How can an antibody cover a surface where aromatic rings, small apolar side chains and long charged ones lie side by side? It must bury the greasy parts without leaving polar groups short of partners. That is the problem at this site on a helix-turn-helix protein from Bacillota.

Target sequence: MNRIDVIRLKKGLSYGFIAKEAGLTPAYICYLAKGKRTNPSLEAMQKISSALGERVERVFKLNEEREVS

Starting antibody Fv: VH: EVQLVQSGAEVKKPGASVKVSCKASGYTFTDLLMHWVRQAPGQGLEWIGYIDPDDGDTTYARKFQGRVTMTADTSTSTVYMELSSLRSEDTAVYYCARDLKPYRTAFAYWGQGTLVTVSS VL: DVQVTQSPSSLSASVGDRVTITCRSSQSLLTILGINQLSWYLHKPGKAPQLLIYEASKRASGVPDRFSGSGSGTDFTLTISSLQPEDFATYYCQQTFDYPFTFGQGTKVEIK

A model of the two together, with the target as the first chain:
């Protein structure tokens, strides 16, 4: 479970903003944030976290996502 | 098989509102975004926005912000698009369209289209 | 906004001809995942658009192999290797890299 929606809503950031900063698409961010897409690459996680202004482990809760399905 | 079935043609006067429906079947309704696209006579295709049926989240093109409202009814697997303050340039065929897959934004499935005519 | 521009606006061709349509984007459509956010559609009057190509080069299910897409970044091509009677239609490219999603102005392929 990631914290993309929790963080972006608190900071007032759109999926479009995050996508532009990360080099991804708004749809990708939307589906990932809602758990409808899983297993993002390390690069995608780093870019998304940077766009949110947070460390990767805060956005992607590494302890809760240890096993990748 | 995926099917998107839209409501019938509408004739409206300037200043009125129209609400077009799109009933989905053949997949889990809440898994994918539903987009709306229109084509005015003699014009190309124009993206209006999308709704996520799972939580009602929407994004609209700036041109339509303030005039369009999209809603979803999970009990009937139906998405609605309401366009208000209609003008003659809103005359168009309106389509609902669904993404191919959650991580692949390409409109693989389309409704049959709904002609909305705005005339005085 | 990201703009996509098609060329030509229209063309006349005969059954069996090879047809090439180009789409140019105002900015790169290539994501950090190496995926081009560009689709091609076929549209006939009175019918819904039909997806032909997604991610620049991947053919949608049920689309004949005479349709192919190529290109990357800002320049993309749809090729019909041997035009069939059912292929006379208007073709649109669409970018899905950034909101608002935008379509090219269309290319009408007419019978010569």
């Amino acid at each position: 479970m990631n914290r993309i929606d929790v963080i972006r809503l608190k900071k007032g950031l759109s999926y479009g903003f995050i996508a532009k900063e990360a080099g991804l698409t708004p749809a990708y961010i939307c589906y990932l944030a809602k758990g409808k897409r899983t297993n993002p690459s390390l690069e995608a996680m780093q870019k998304i976290s940077s766009a949110l202004g947070e460390r990767v482990e805060r956005v992607f809760k590494l302890n809760e996502e240890r096993e990748v399905s | 098989e995926v099917q998107l079935v839209q409501s019938g043609a509408e004739v409206k006067k300037p200043g009125a509102s129209v609400k077009v429906s799109c009933k989905a079947s053949g997949y889990t309704f809440t898994d994918l975004l539903m987009h709306w696209v229109r084509q005015a006579p003699g014009q190309g295709l124009e993206w209006i926005g999308y709704i996520d049926p799972d939580d009602g989240d929407t994004t609209y093109a700036r041109k339509f912000q303030g005039r369009v409202t999209m809603t979803a009814d999970t009990s009937t697997s139906t998405v609605y698009m309401e366009l208000s303050s209609l003008r003659s340039e809103d005359t168009a065929v309106y389509y609902c369209a669904r993404d191919l897959k959650p991580y692949r934004t390409a409109f693989a499935y389309w409704g049959q289209g709904t002609l909305v005519t705005v005339s005085s | 906004d990201v703009q996509v521009t098609q060329s030509p606006s229209s063309l006349s061709a005969s059954v069996g001809d090879r047809v090439t349509i180009t789409c140019r984007s105002s900015q790169s459509l290539l994501t950090i995942l190496g995926i081009n956010q560009l689709s091609w559609y076929l549209h006939k009057p009175g019918k819904a658009p039909q997806l032909l190509i997604y991610e620049a080069s991947k053919r949608a299910s049920g689309v004949p192999d005479r349709f192919s897409g190529s290109g990357s970044g800002t320049d993309f091509t749809l090729t019909i290797s041997s035009l069939q009677p059912e292929d006379f239609a208007t073709y649109y490219c669409q970018q899905t890299f950034d909101y608002p999603f935008t379509f090219g102005q269309g290319t009408k392929v007419e019978i010569k």

HC and LC mark the binder's heavy and light chains, each numbered sequentially as shown. All structures and binding outcomes here are computed, not measured. Each candidate is made from the best design so far, the incumbent, and ranked against it.

## Candidate 1

The starting design has no reliable pose, so the partners of HC Asp52 (CDR-H2) and LC Asp98 (CDR-L3) are unknown. How does HC D52Q + LC D98Y change affinity for the target?

Result: It probably lowers it, by prediction. Two negative charges go, but neither edit is tested alone and the pose stays uncertain.

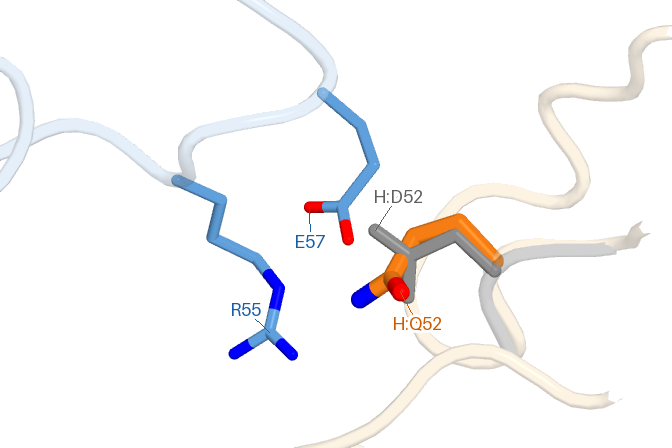
HC D52Q with target Arg55 and Glu57, the old binder laid onto the new pose (old side chain gray, new orange, target blue). Only one of the repeated predictions is pictured each time, with dashes for its possible hydrogen bonds; a bond that most other predictions lack is treated as absent in the text.

## Candidate 2

HC Pro102, in CDR-H3, has no assignable contacts. Will the target be bound less tightly after HC P102F?

Result: Yes, less tightly, as modelled. No dependable pose explains why, though proline's rigidity may help shape the loop.

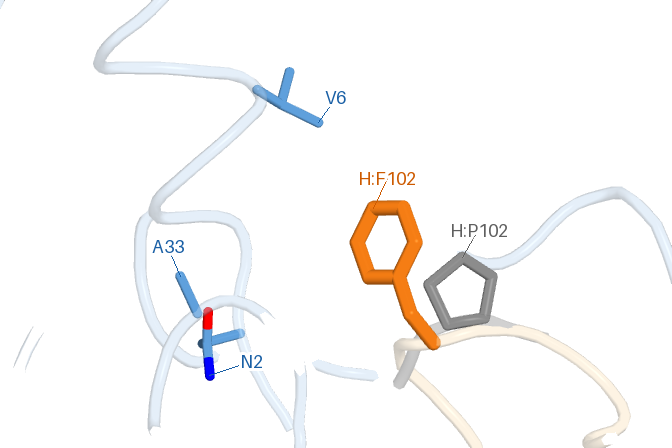
HC P102F, overlaid on the new pose, with target Asn2, Val6 and Ala33.

## Candidate 3

What HC Tyr50 (CDR-H2) and HC Asp99 (CDR-H3) touch is unclear. Is HC Y50M + HC D99S a stronger or weaker binder than the incumbent?

Result: Predicted weaker. A ring and a carboxylate disappear together, and the unsettled pose cannot show which matters.

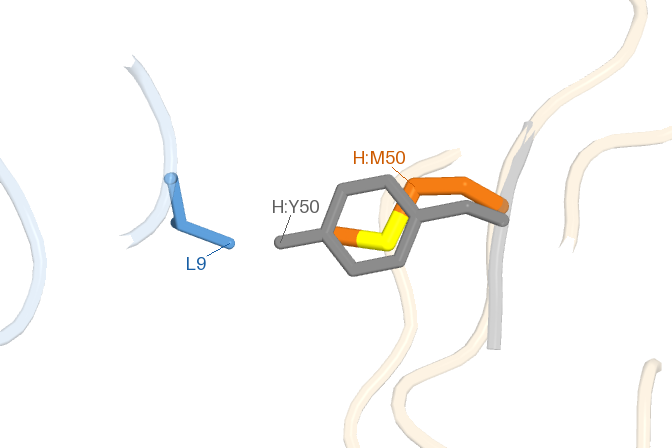
HC Y50M, overlaid on the new pose, with target Leu9.

## Candidate 4

HC Asp57 (CDR-H2) and LC Leu33 (CDR-L1) have no established partners. Which better describes HC D57A + LC L33M: a stronger binder than the incumbent, or a weaker one?

Result: A weaker one, by prediction. One edit removes an acid and the other makes an apolar side chain more flexible, but no trustworthy contacts explain the loss.

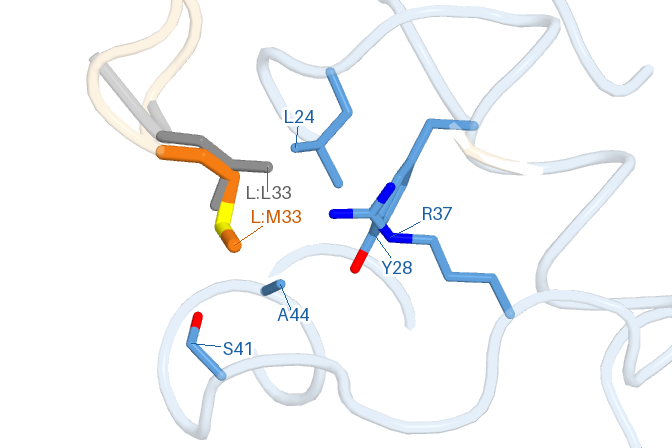
LC L33M with target Leu24, Tyr28, Arg37, Ser41 and Ala44.

## Candidate 5

HC Pro102 still cannot be placed against the target. Would HC P102K hurt the binder's grip?

Result: Yes, it is expected to weaken binding. The pose remains doubtful. Aromatic and cationic replacements both lose, suggesting that proline's backbone constraint is useful.

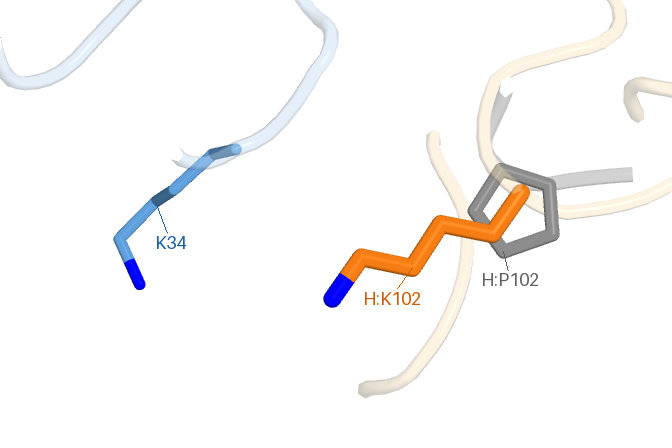
HC P102K, overlaid on the new pose, with target Lys34.

## Candidate 6

The contacts of HC Asp57 and LC Asp98 are undefined. What is the binding consequence of HC D57I + LC D98K?

Result: Reduced predicted binding, again without a reliable pose. Every candidate that removes an aspartate has so far lost. The target's many lysines and arginines may favor an acidic binder, though paired edits cannot establish this.

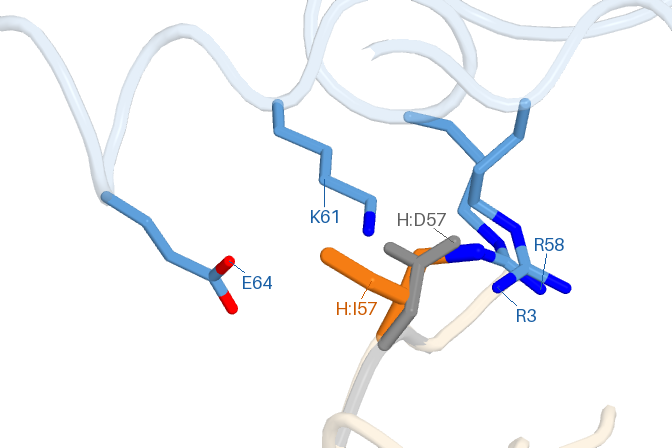
HC D57I, overlaid on the new pose, with target Arg3, Arg58, Lys61 and Glu64.

## Candidate 7

LC Tyr99, in CDR-L3, has no known partner. How does LC Y99R change affinity?

Result: It probably lowers it, as computed. Contacts remain uncertain, but a flexible cation may be a poor substitute for a ring. The starting design is still the incumbent.

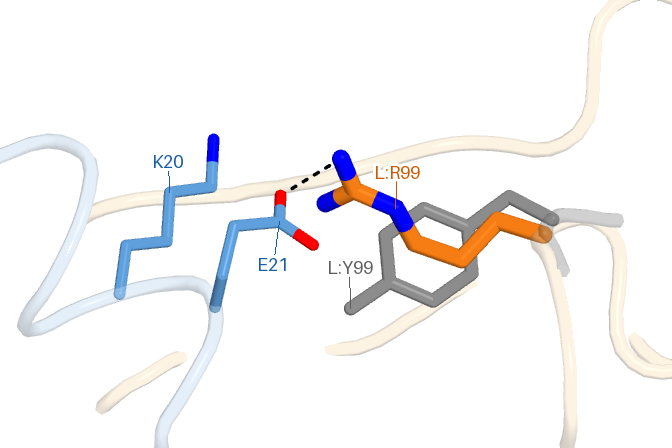
LC Y99R, overlaid on the new pose, with target Lys20 and Glu21.

## Candidate 8

The surroundings of LC Tyr99 remain unresolved. Will the target be bound less tightly after LC Y99W?

Result: No, more tightly, by prediction. The pose is now defined, with LC Trp99 resting against target Tyr15 and Pro26. The broad indole probably covers these helical residues better than tyrosine or arginine can. The edit is carried forward.

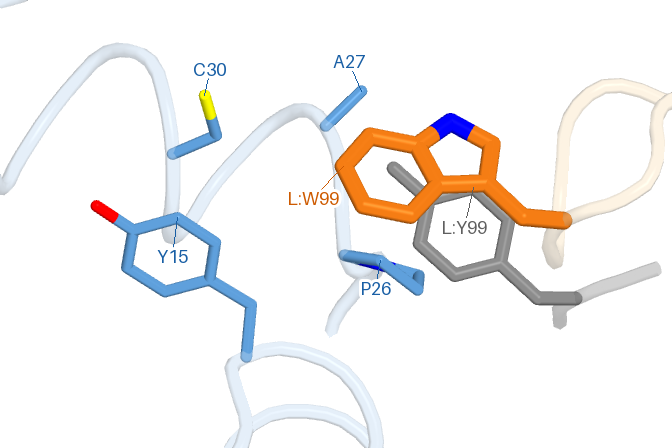
LC Y99W with target Tyr15, Pro26, Ala27 and Cys30.

## Candidate 9

HC Tyr103 (CDR-H3) lies against target Arg37 and makes a backbone hydrogen bond to it, while LC Leu33 meets target Leu24 and Tyr28. Is HC Y103H + LC L33D a stronger or weaker binder than the incumbent?

Result: Predicted stronger, and both edits are kept. HC His103 preserves both interactions. LC Asp33 only grazes target Leu24, Tyr28 and Ser41, and HC Asp57 stops packing against target Lys34. These contacts do not explain the gain. Added negative charge may suit this basic target, but neither edit can be credited alone.

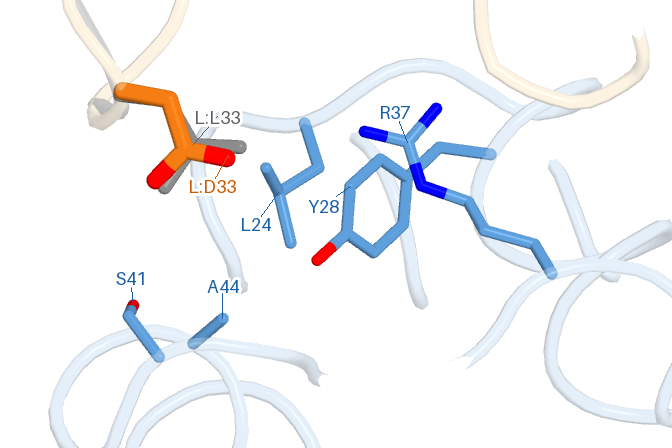
LC L33D with target Leu24, Tyr28, Arg37, Ser41 and Ala44.

## Candidate 10

HC Leu33 (CDR-H1) sits against target Cys30 and Tyr31, with a backbone hydrogen bond to the latter. Which better describes HC L33R: a stronger binder than the incumbent, or a weaker one?

Result: A much weaker one, as modelled. Arginine keeps the same contacts, so they do not account for the drop. The likely cost is burying a charge on a largely apolar patch of helix.

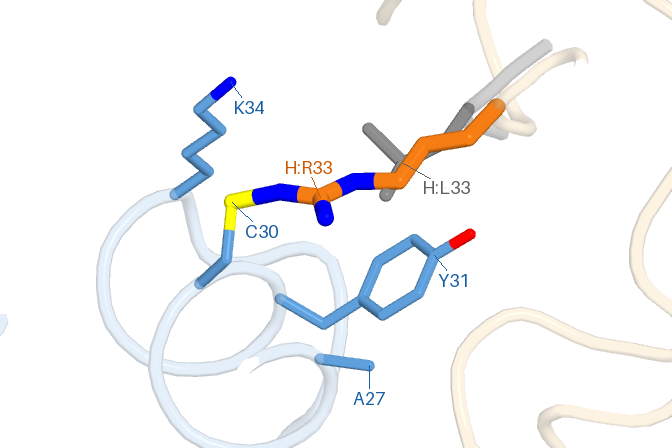
HC L33R with target Ala27, Cys30, Tyr31 and Lys34.

## Candidate 11

LC Phe101 (CDR-L3) makes no consistent contact with the target. Would LC F101Y hurt the binder's grip?

Result: No, it is predicted to improve it greatly. LC Tyr101 merely brushes target Ala27, while HC Thr105 gains packing against target Tyr31. So little direct contact suggests an indirect effect, perhaps the hydroxyl helping to arrange neighboring loops. This candidate becomes the incumbent.

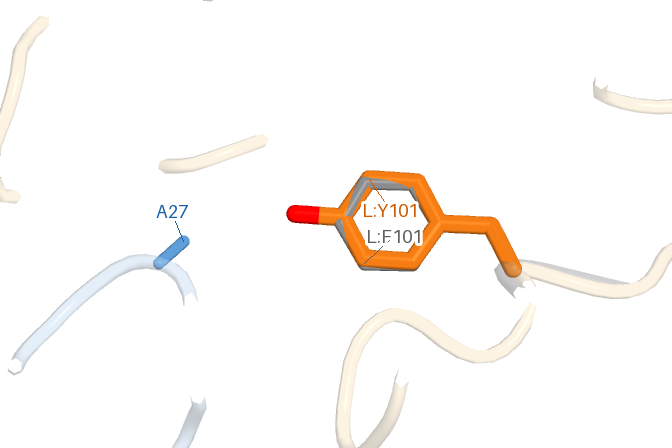
LC F101Y with target Ala27.

## Candidate 12

HC His103 leans on target Arg37. LC Ile32 (CDR-L1) nestles among target Gly23, Leu24, Glu43, Ala44 and Lys47, sharing a main-chain hydrogen bond with that glycine. What is the binding consequence of HC H103D + LC I32V?

Result: Reduced binding, by prediction. HC Asp103 scarcely reaches target Arg37, despite their opposite charges. LC Val32 keeps the hydrogen bond but loses target Ala44. Either shorter side chain could be responsible.

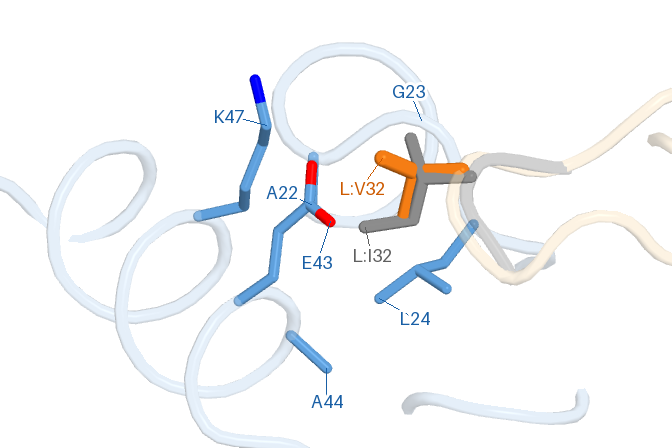
LC I32V with target Gly23, Leu24, Glu43, Ala44 and Lys47.

## Candidate 13

In the incumbent, LC Trp99 covers target Tyr15, Pro26 and Ala27. How does LC W99M change affinity?

Result: It lowers predicted affinity sharply. Methionine retains only target Pro26. HC Thr105 also leaves target Tyr31, although HC His103 regains a backbone hydrogen bond to target Arg37. With tyrosine and arginine also ranking below tryptophan, this patch seems to need a wide, flat ring system.

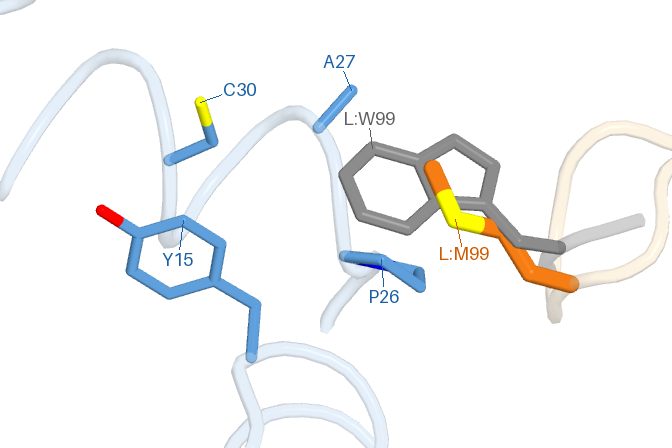
LC W99M with target Tyr15, Pro26, Ala27 and Cys30.

## Candidate 14

HC His103 rests against target Arg37. Will the target be bound less tightly after HC H103P?

Result: Yes, less tightly, as computed. Proline hardly meets target Arg37. HC Asp54 and HC Pro102 lose their packing against target Lys36, as does HC Thr105 against target Tyr31. Proline may distort the loop and, like aspartate, lacks the flat ring that histidine or tyrosine can offer arginine.

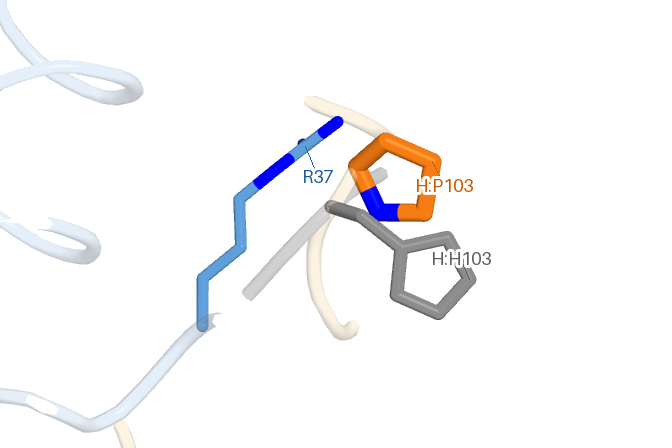
HC H103P with target Arg37.

## Candidate 15

LC Tyr101 makes only glancing contact with target Ala27. Is LC Y101E a stronger or weaker binder than the incumbent?

Result: Neither; it is predicted to be about on par, and tyrosine stays. Glutamate has no lasting target contact, while HC Asp99 gains packing against target Tyr31. Since glutamate roughly matches tyrosine and phenylalanine falls well short, polarity may matter more here than the ring.

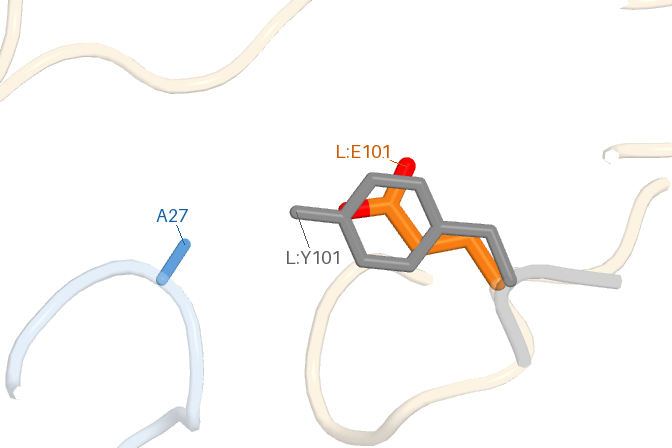
LC Y101E with target Ala27.

## Candidate 16

HC Leu32 (CDR-H1) contacts target Tyr31. HC Asp52 lies against target Lys34 and forms salt bridges with it and target Lys36. Which better describes HC L32R + HC D52S: a stronger binder than the incumbent, or a weaker one?

Result: A weaker one, by prediction. Both new residues keep the packing, but serine loses the salt bridges. Target Lys36 pairs with HC Asp31 instead and loses its contacts with HC Thr30 and HC Pro102. Target Tyr31 trades packing with HC Thr105 for HC Asp99, and LC Thr31 reaches target Gly23. Removing an acid and adding a cation near lysines could each hurt, and the two effects cannot be separated.

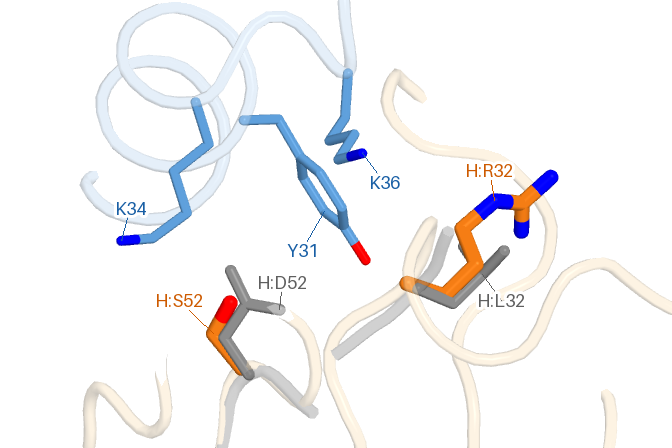
HC L32R + HC D52S with target Tyr31, Lys34 and Lys36.

## What this target wants

The best design overall is candidate 11, carrying HC Y103H + LC L33D + LC Y99W + LC F101Y. It ranks far above the start in predicted binding, and its interface is confidently modelled.

Final sequence: VH: EVQLVQSGAEVKKPGASVKVSCKASGYTFTDLLMHWVRQAPGQGLEWIGYIDPDDGDTTYARKFQGRVTMTADTSTSTVYMELSSLRSEDTAVYYCARDLKPHRTAFAYWGQGTLVTVSS VL: DVQVTQSPSSLSASVGDRVTITCRSSQSLLTIDGINQLSWYLHKPGKAPQLLIYEASKRASGVPDRFSGSGSGTDFTLTISSLQPEDFATYYCQQTFDWPYTFGQGTKVEIK

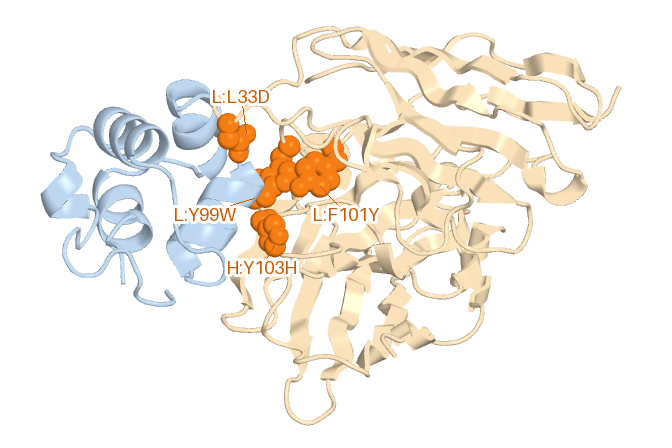
The whole final complex, with the target pale blue, the binder pale orange and side chains that differ from the start as orange spheres.

On the helical surface, the predictions favor apolar cover: tryptophan at LC 99 over target Tyr15, Pro26 and Ala27, and leucine at HC 33 against target Cys30 and Tyr31. HC Leu32, Pro102 and Thr105 also surround target Tyr31, and HC Asp99 hydrogen-bonds to it.

For the target's lysines, they favor acids. HC Asp52, Asp55 and Asp57 pair with target Lys34, and HC Asp52 and Asp54 with target Lys36, though none of these acids is tested alone. A flat ring at HC 103 appears to suit target Arg37.

The favored light chain also keeps isoleucine at LC 32, spanning the target's Gly23 loop and Ala44 helix, and a polar side chain at LC 101, even though that position hardly reaches the target.

The predictions argue most strongly against arginine at HC 33, giving up the indole at LC 99 and phenylalanine at LC 101. They also disfavor replacing HC Pro102, putting proline at HC 103 and, more tentatively, stripping acids from CDR-H2.